# Exploring a ferredoxin minibinder, swap by swap

The target is a bacterial ferredoxin.

Target sequence: MRIQVDQDKCCGSGMCVLAAPDVFDQREEDGIVELLDAKPPQTLWPDIREAAAGCPSWAIEVDET

Starting binder sequence: NHLPTYRELRRLLKYIVRNFRRLVKQAGDDEREIELIEDIAELIEELIRAIENGAPIEEAMRIYEAIIYLIVELMEALRQ

Every structure and outcome here is a computed prediction, and no binding has been measured.

## 1. What happens with P4V+R11A+R18K?

In the starting binder, Pro4 rests on target Leu18 and Arg11 forms a salt bridge with target Asp25. Binder Arg18 pairs with target Glu28, hydrogen-bonds to its backbone and lies against Glu29.

Together, the swaps are predicted to impair binding. Lys18 keeps the arginine's contacts and adds target Asp30, but Val4 only grazes Leu18 and Ala11 loses the salt bridge. Those losses are plausible causes, though the design cannot separate them.

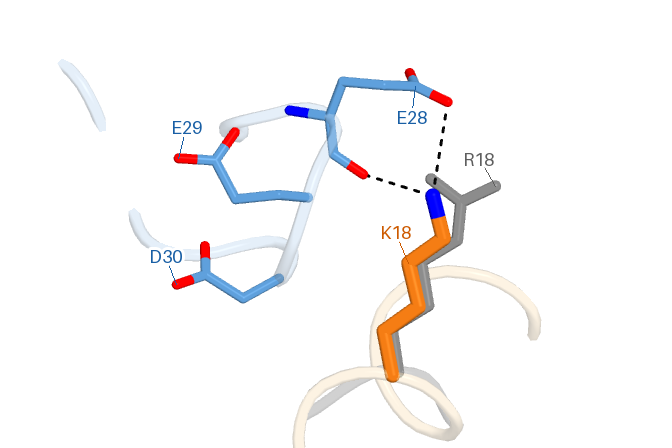
R18K beside target Glu28, Glu29 and Asp30, with the old side chain gray, the new one orange and target residues blue. Only one of the repeated predictions is pictured each time, with dashes for its possible hydrogen bonds; the text follows the consensus of the predictions, so the two can differ.

## 2. How does Y64H fare?

Binder Tyr64, in the third helix, touches target Ser13 and Met15 and hydrogen-bonds to the Ser13 backbone.

Histidine here is predicted to impair binding. The hydrogen bond and the Met15 contact survive, but packing against Ser13 goes, and binder Ile16 leaves target Gly12. The smaller, more polar ring probably covers this patch less well.

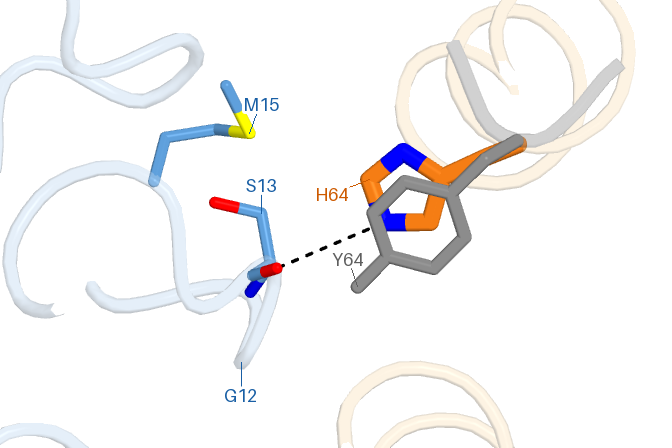
Y64H with target Gly12, Ser13 and Met15.

## 3. What does R18M do?

This swap removes the charge from binder Arg18, which engages target Glu28 and Glu29 from the first helix.

It is predicted to impair binding. Methionine merely brushes target Glu29 and Asp30, with no salt bridge or hydrogen bond to Glu28. Binder Ile16 and Tyr64 also lose target Gly12 and Met15, respectively. This acidic loop appears to favor a positive partner.

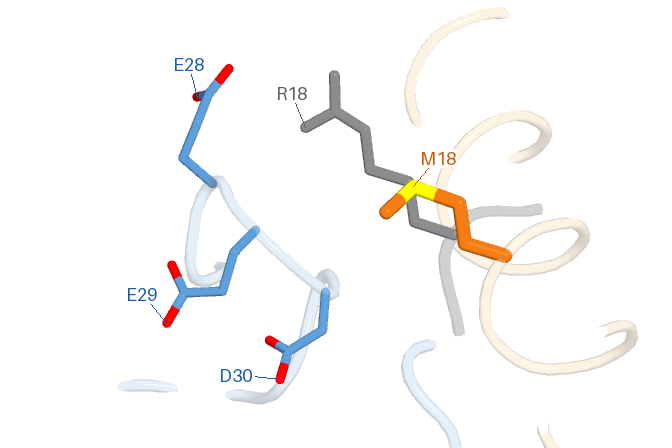
R18M with target Glu28, Glu29 and Asp30.

## 4. What comes of M75F?

Binder Met75, in the third helix, sits against target Cys11.

Replacing it with phenylalanine is predicted to impair binding, so the starting design remains the running best. The ring settles on target Lys9 instead, and binder Tyr64 loses its packing against target Ser13. A flexible chain may fit beside Cys11 more easily than a rigid ring.

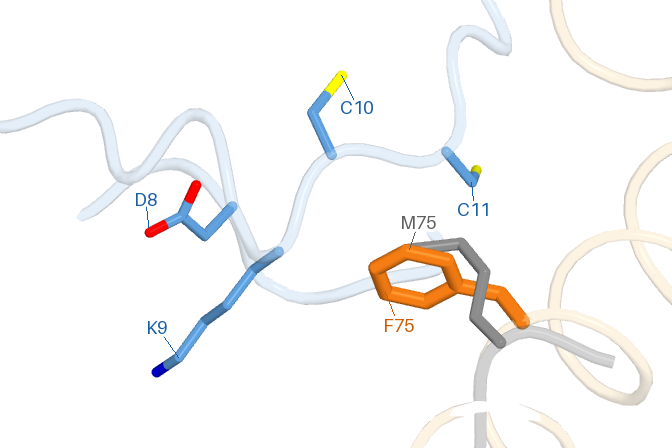
M75F with target Asp8, Lys9, Cys10 and Cys11.

## 5. How does N19R affect things?

Binder Asn19, in the first helix, hydrogen-bonds to the backbone of target Cys11.

Arginine is predicted to improve binding, and N19R joins the running best. Arg19 bonds to the backbone of target Cys10 and lies against Cys11 and Ile32, while binder Arg22 gains a salt bridge with target Asp30. The longer chain likely helps by supplying both a hydrogen bond and a packing surface.

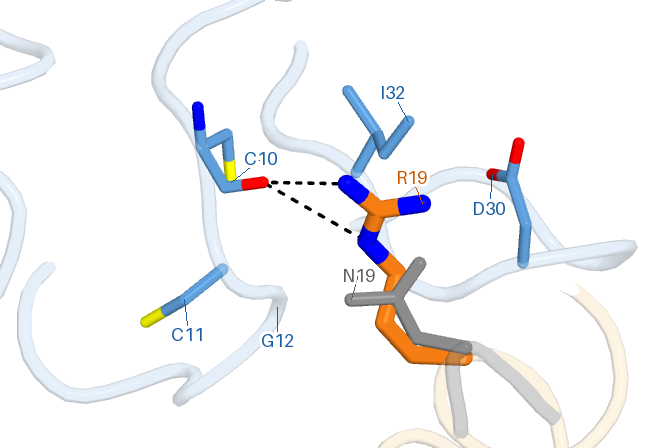
N19R with target Cys10, Cys11, Asp30 and Ile32.

## 6. What happens with Y15W?

Binder Tyr15, in the first helix, lies across target Gln26, Glu28 and Gly31 and hydrogen-bonds to Glu28.

Tryptophan is predicted to impair binding severely. The binder can no longer be placed reliably on the target, so there are no new contacts to interpret. The double ring may be too bulky for this site.

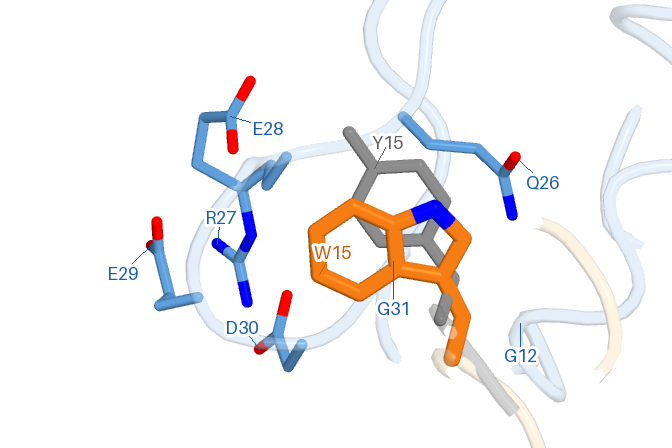
Y15W with target Gly12 and the stretch from Gln26 to Gly31.

## 7. How does L12E+I16V+R19M fare?

All three swaps lie in the binder's first helix. Leu12 touches target Gly14 and Leu18, Ile16 covers target Gly12, and Arg19 engages target Cys10, Cys11 and Ile32.

The combination is predicted to impair binding greatly, leaving the arrangement of the complex uncertain. It puts a negative charge against a nonpolar patch, shortens a packing residue and removes a hydrogen-bond donor. Any of these could contribute.

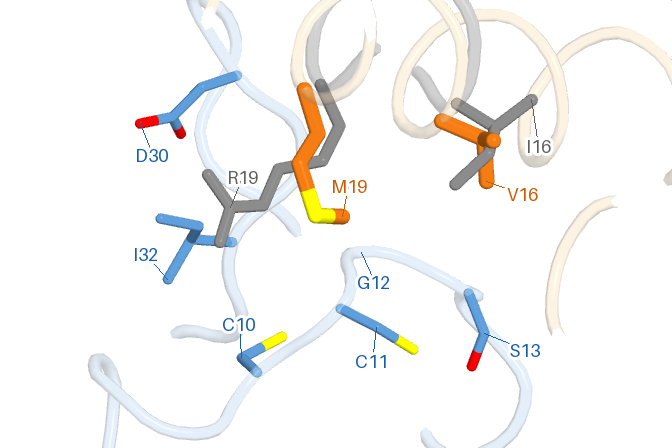
R19M and I16V, laid onto the earlier design's pose, near target Cys10, Cys11, Gly12 and Ile32.

## 8. What does Y15N do?

Here a small polar residue replaces binder Tyr15, the ring that spans target Gln26, Glu28 and Gly31.

The swap is predicted to impair binding. Asn15 hydrogen-bonds to Gln26 and still touches Gln26 and Gly31, but it loses Glu28, and binder Arg18 comes off target Glu29. Asparagine is probably too short or too polar to cover the site.

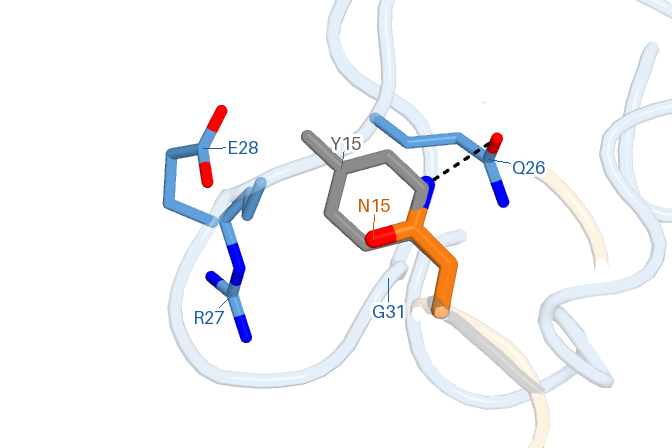
Y15N with target Gln26, Arg27, Glu28 and Gly31.

## 9. What does Y15L do?

Here a branched nonpolar residue replaces binder Tyr15, which packs across that same patch and hydrogen-bonds to target Glu28.

Leucine is predicted to improve binding and is carried forward with N19R. It touches target Gln26, Glu28 and Gly31 without the hydrogen bond. Nearby, binder Arg11 gains a salt bridge with Glu28 and a hydrogen bond to the Gln26 backbone. Leucine seems large enough to cover the patch yet compact enough to let Arg11 in.

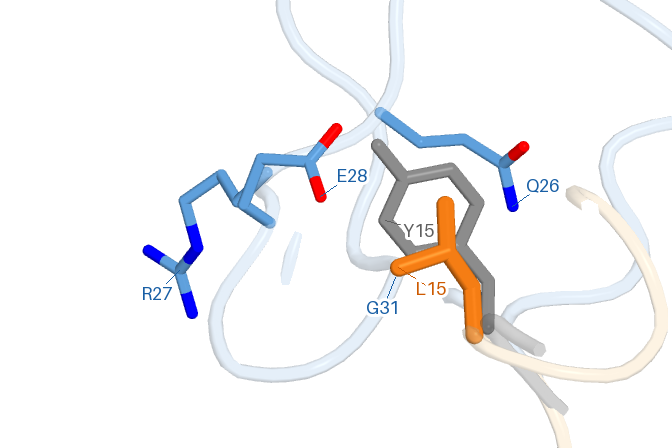
Y15L with target Gln26, Arg27, Glu28 and Gly31.

## 10. What comes of R32Y?

Binder Arg32, in the second helix, makes no lasting contact with the target.

Predicted binding is essentially unchanged, and the running best keeps its arginine. Tyrosine finds no consistent partner either, as expected for a position outside the interface.

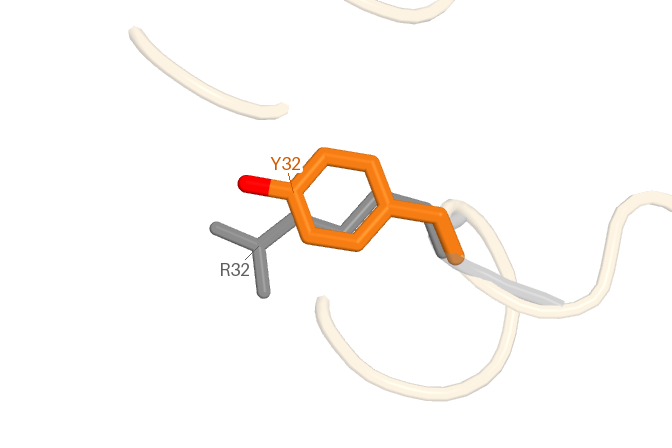
R32Y, with no target residue close enough to be drawn.

## 11. How does I71V affect things?

Binder Ile71, in the third helix, only skims target Cys11.

Valine leaves predicted binding about the same and is not adopted here. It skims Cys11 too, suggesting that isoleucine's extra carbon contributes little.

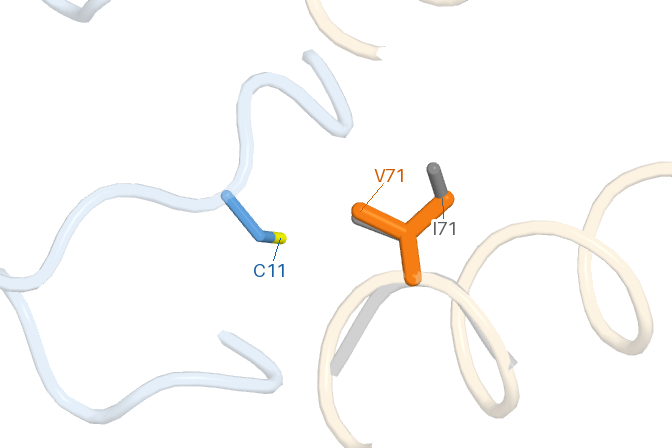
I71V with target Cys11.

## 12. What happens with E8V?

In the running best, Glu8 in the binder's first helix leans against target Leu18.

This swap is predicted to impair binding. Val8 hardly reaches Leu18, although binder His2 gains packing against target Glu50. Reach may matter more than hydrophobicity here, and valine is also less favorable in a helix.

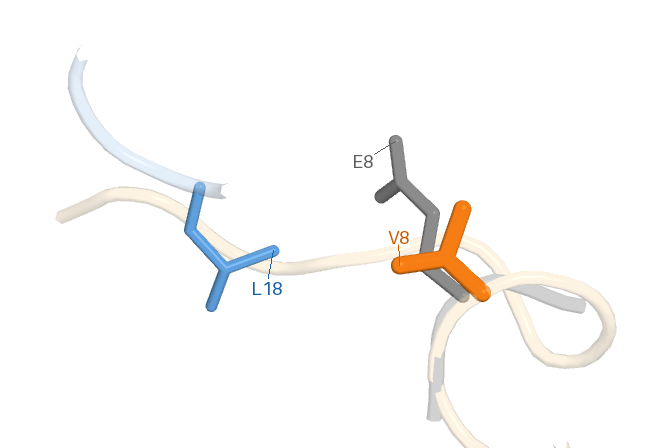
E8V with target Leu18.

## 13. How does L15F fare?

Binder Leu15 covers target Gln26, Glu28 and Gly31, and this design makes it aromatic.

Phenylalanine is predicted to impair binding. It touches the same residues, but binder Arg11 loses its bonds to Glu28 and the Gln26 backbone. Those bonds are also absent with tyrosine, which supports the idea that a ring here crowds its neighbor.

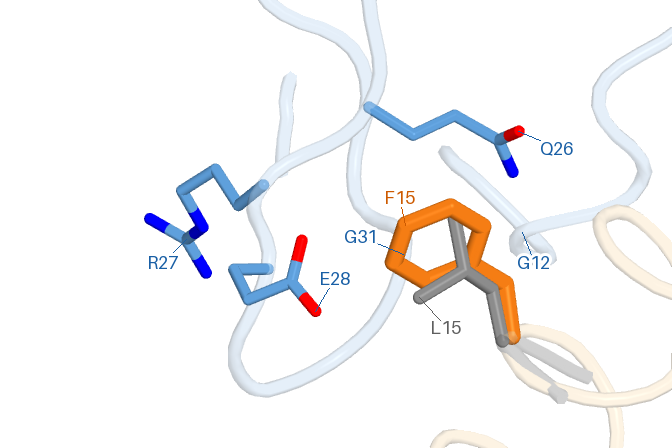
L15F with target Gly12, Gln26, Glu28 and Gly31.

## 14. What comes of R11V+L12Y+R19A?

Binder Arg11 bonds to target Asp25, Gln26 and Glu28. Binder Leu12 rests on target Gly14 and Leu18, and binder Arg19 meets target Cys10, Cys11 and Ile32.

These swaps are predicted to impair binding sharply, and no trustworthy complex emerges. Valine and alanine cannot make the arginines' polar contacts, and tyrosine may crowd the leucine's site, but their individual effects are unknown.

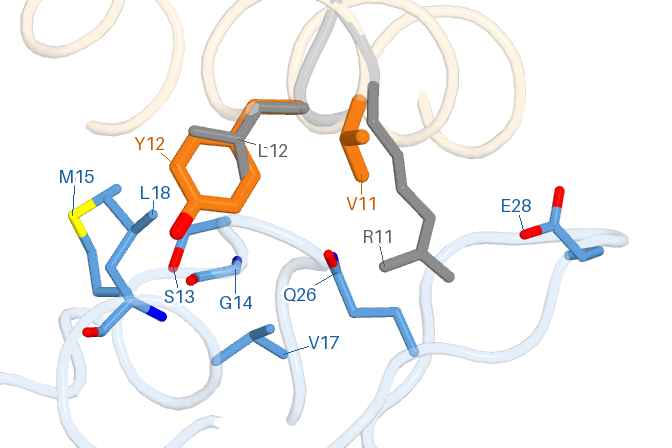
L12Y and R11V, laid onto the earlier design's pose, near target Gly14, Leu18, Gln26 and Glu28.

## 15. What does N1S+K14R+I71V do?

Binder Asn1 lightly touches target Glu50, and binder Ile71 grazes target Cys11. In the first helix, Lys14 forms a salt bridge with target Glu28.

The trio is predicted to improve binding, and all three swaps enter the running best. Each new residue repeats its predecessor's contact, so the contacts do not explain the gain. I71V alone makes little difference, which points toward the other swaps or a combined effect.

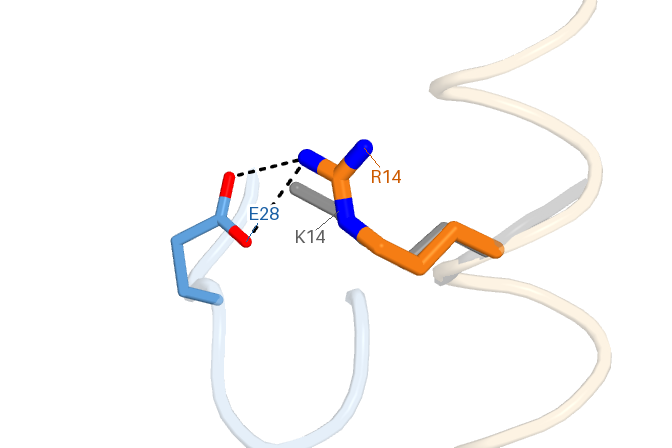
K14R with target Glu28.

## 16. How does R22K affect things?

Binder Arg22, in the first helix, forms a salt bridge with target Asp30.

With lysine, predicted binding holds roughly steady, and the running best keeps Arg22. Lys22 touches Asp30 without the salt bridge, so that particular bond appears dispensable.

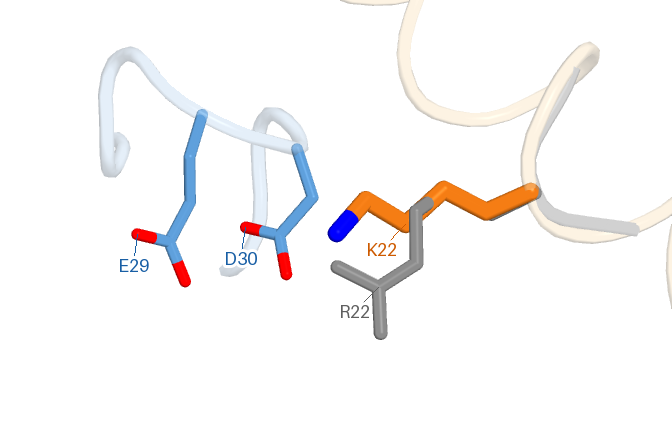
R22K with target Glu29 and Asp30.

## 17. What happens with D30R?

The binder's own Asp30 sits in a loop and has no persistent contact with the target.

Reversing its charge is predicted to impair binding severely. Arg30 has no stable target partner either, so the contacts offer no explanation. One possibility is that aspartate supports the turn between the binder's first two helices.

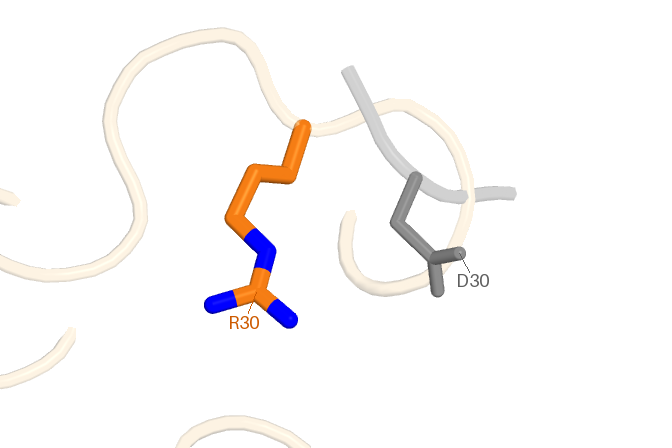
Binder D30R, with no target residue close enough to be drawn.

## What does this target want from a binder?

The best design overall carries N1S+K14R+Y15L+N19R+I71V. It is predicted to bind far better than the starting design, with a confidently modelled interface.

Final binder sequence: SHLPTYRELRRLLRLIVRRFRRLVKQAGDDEREIELIEDIAELIEELIRAIENGAPIEEAMRIYEAIIYLVVELMEALRQ

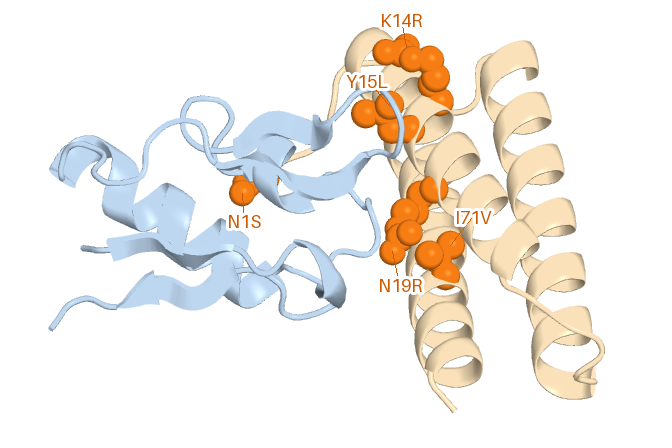
The whole final complex, with the target pale blue, the binder pale orange and side chains that differ from the start as orange spheres.

The predictions favor a first helix that presents long, positive side chains to the target's acidic stretch from Asp25 to Asp30. Binder Arg11, Arg14 and Arg18 converge on target Glu28, while position 22 accepts arginine or lysine. At binder position 19, arginine is preferred to asparagine, probably because it both bonds to the target backbone and packs against Cys11 and Ile32.

Among these charges, the predictions favor moderate nonpolar side chains. Leucine does best of those tried at binder position 15, ahead of the aromatic rings and asparagine. Binder Leu12 and Ile16 cover target Gly14 and Gly12, though neither is tested alone. Binder Glu8 reaches target Leu18, and in the third helix, Tyr64 suits target Ser13 and Met15 while flexible Met75 suits Cys10 and Cys11.

In the binder, the predictions argue against a ring at position 15 or 75, a smaller residue at 8 or 64, and losing the charge at 18. They also favor keeping the binder's Asp30 over arginine, even though it lies away from the interface.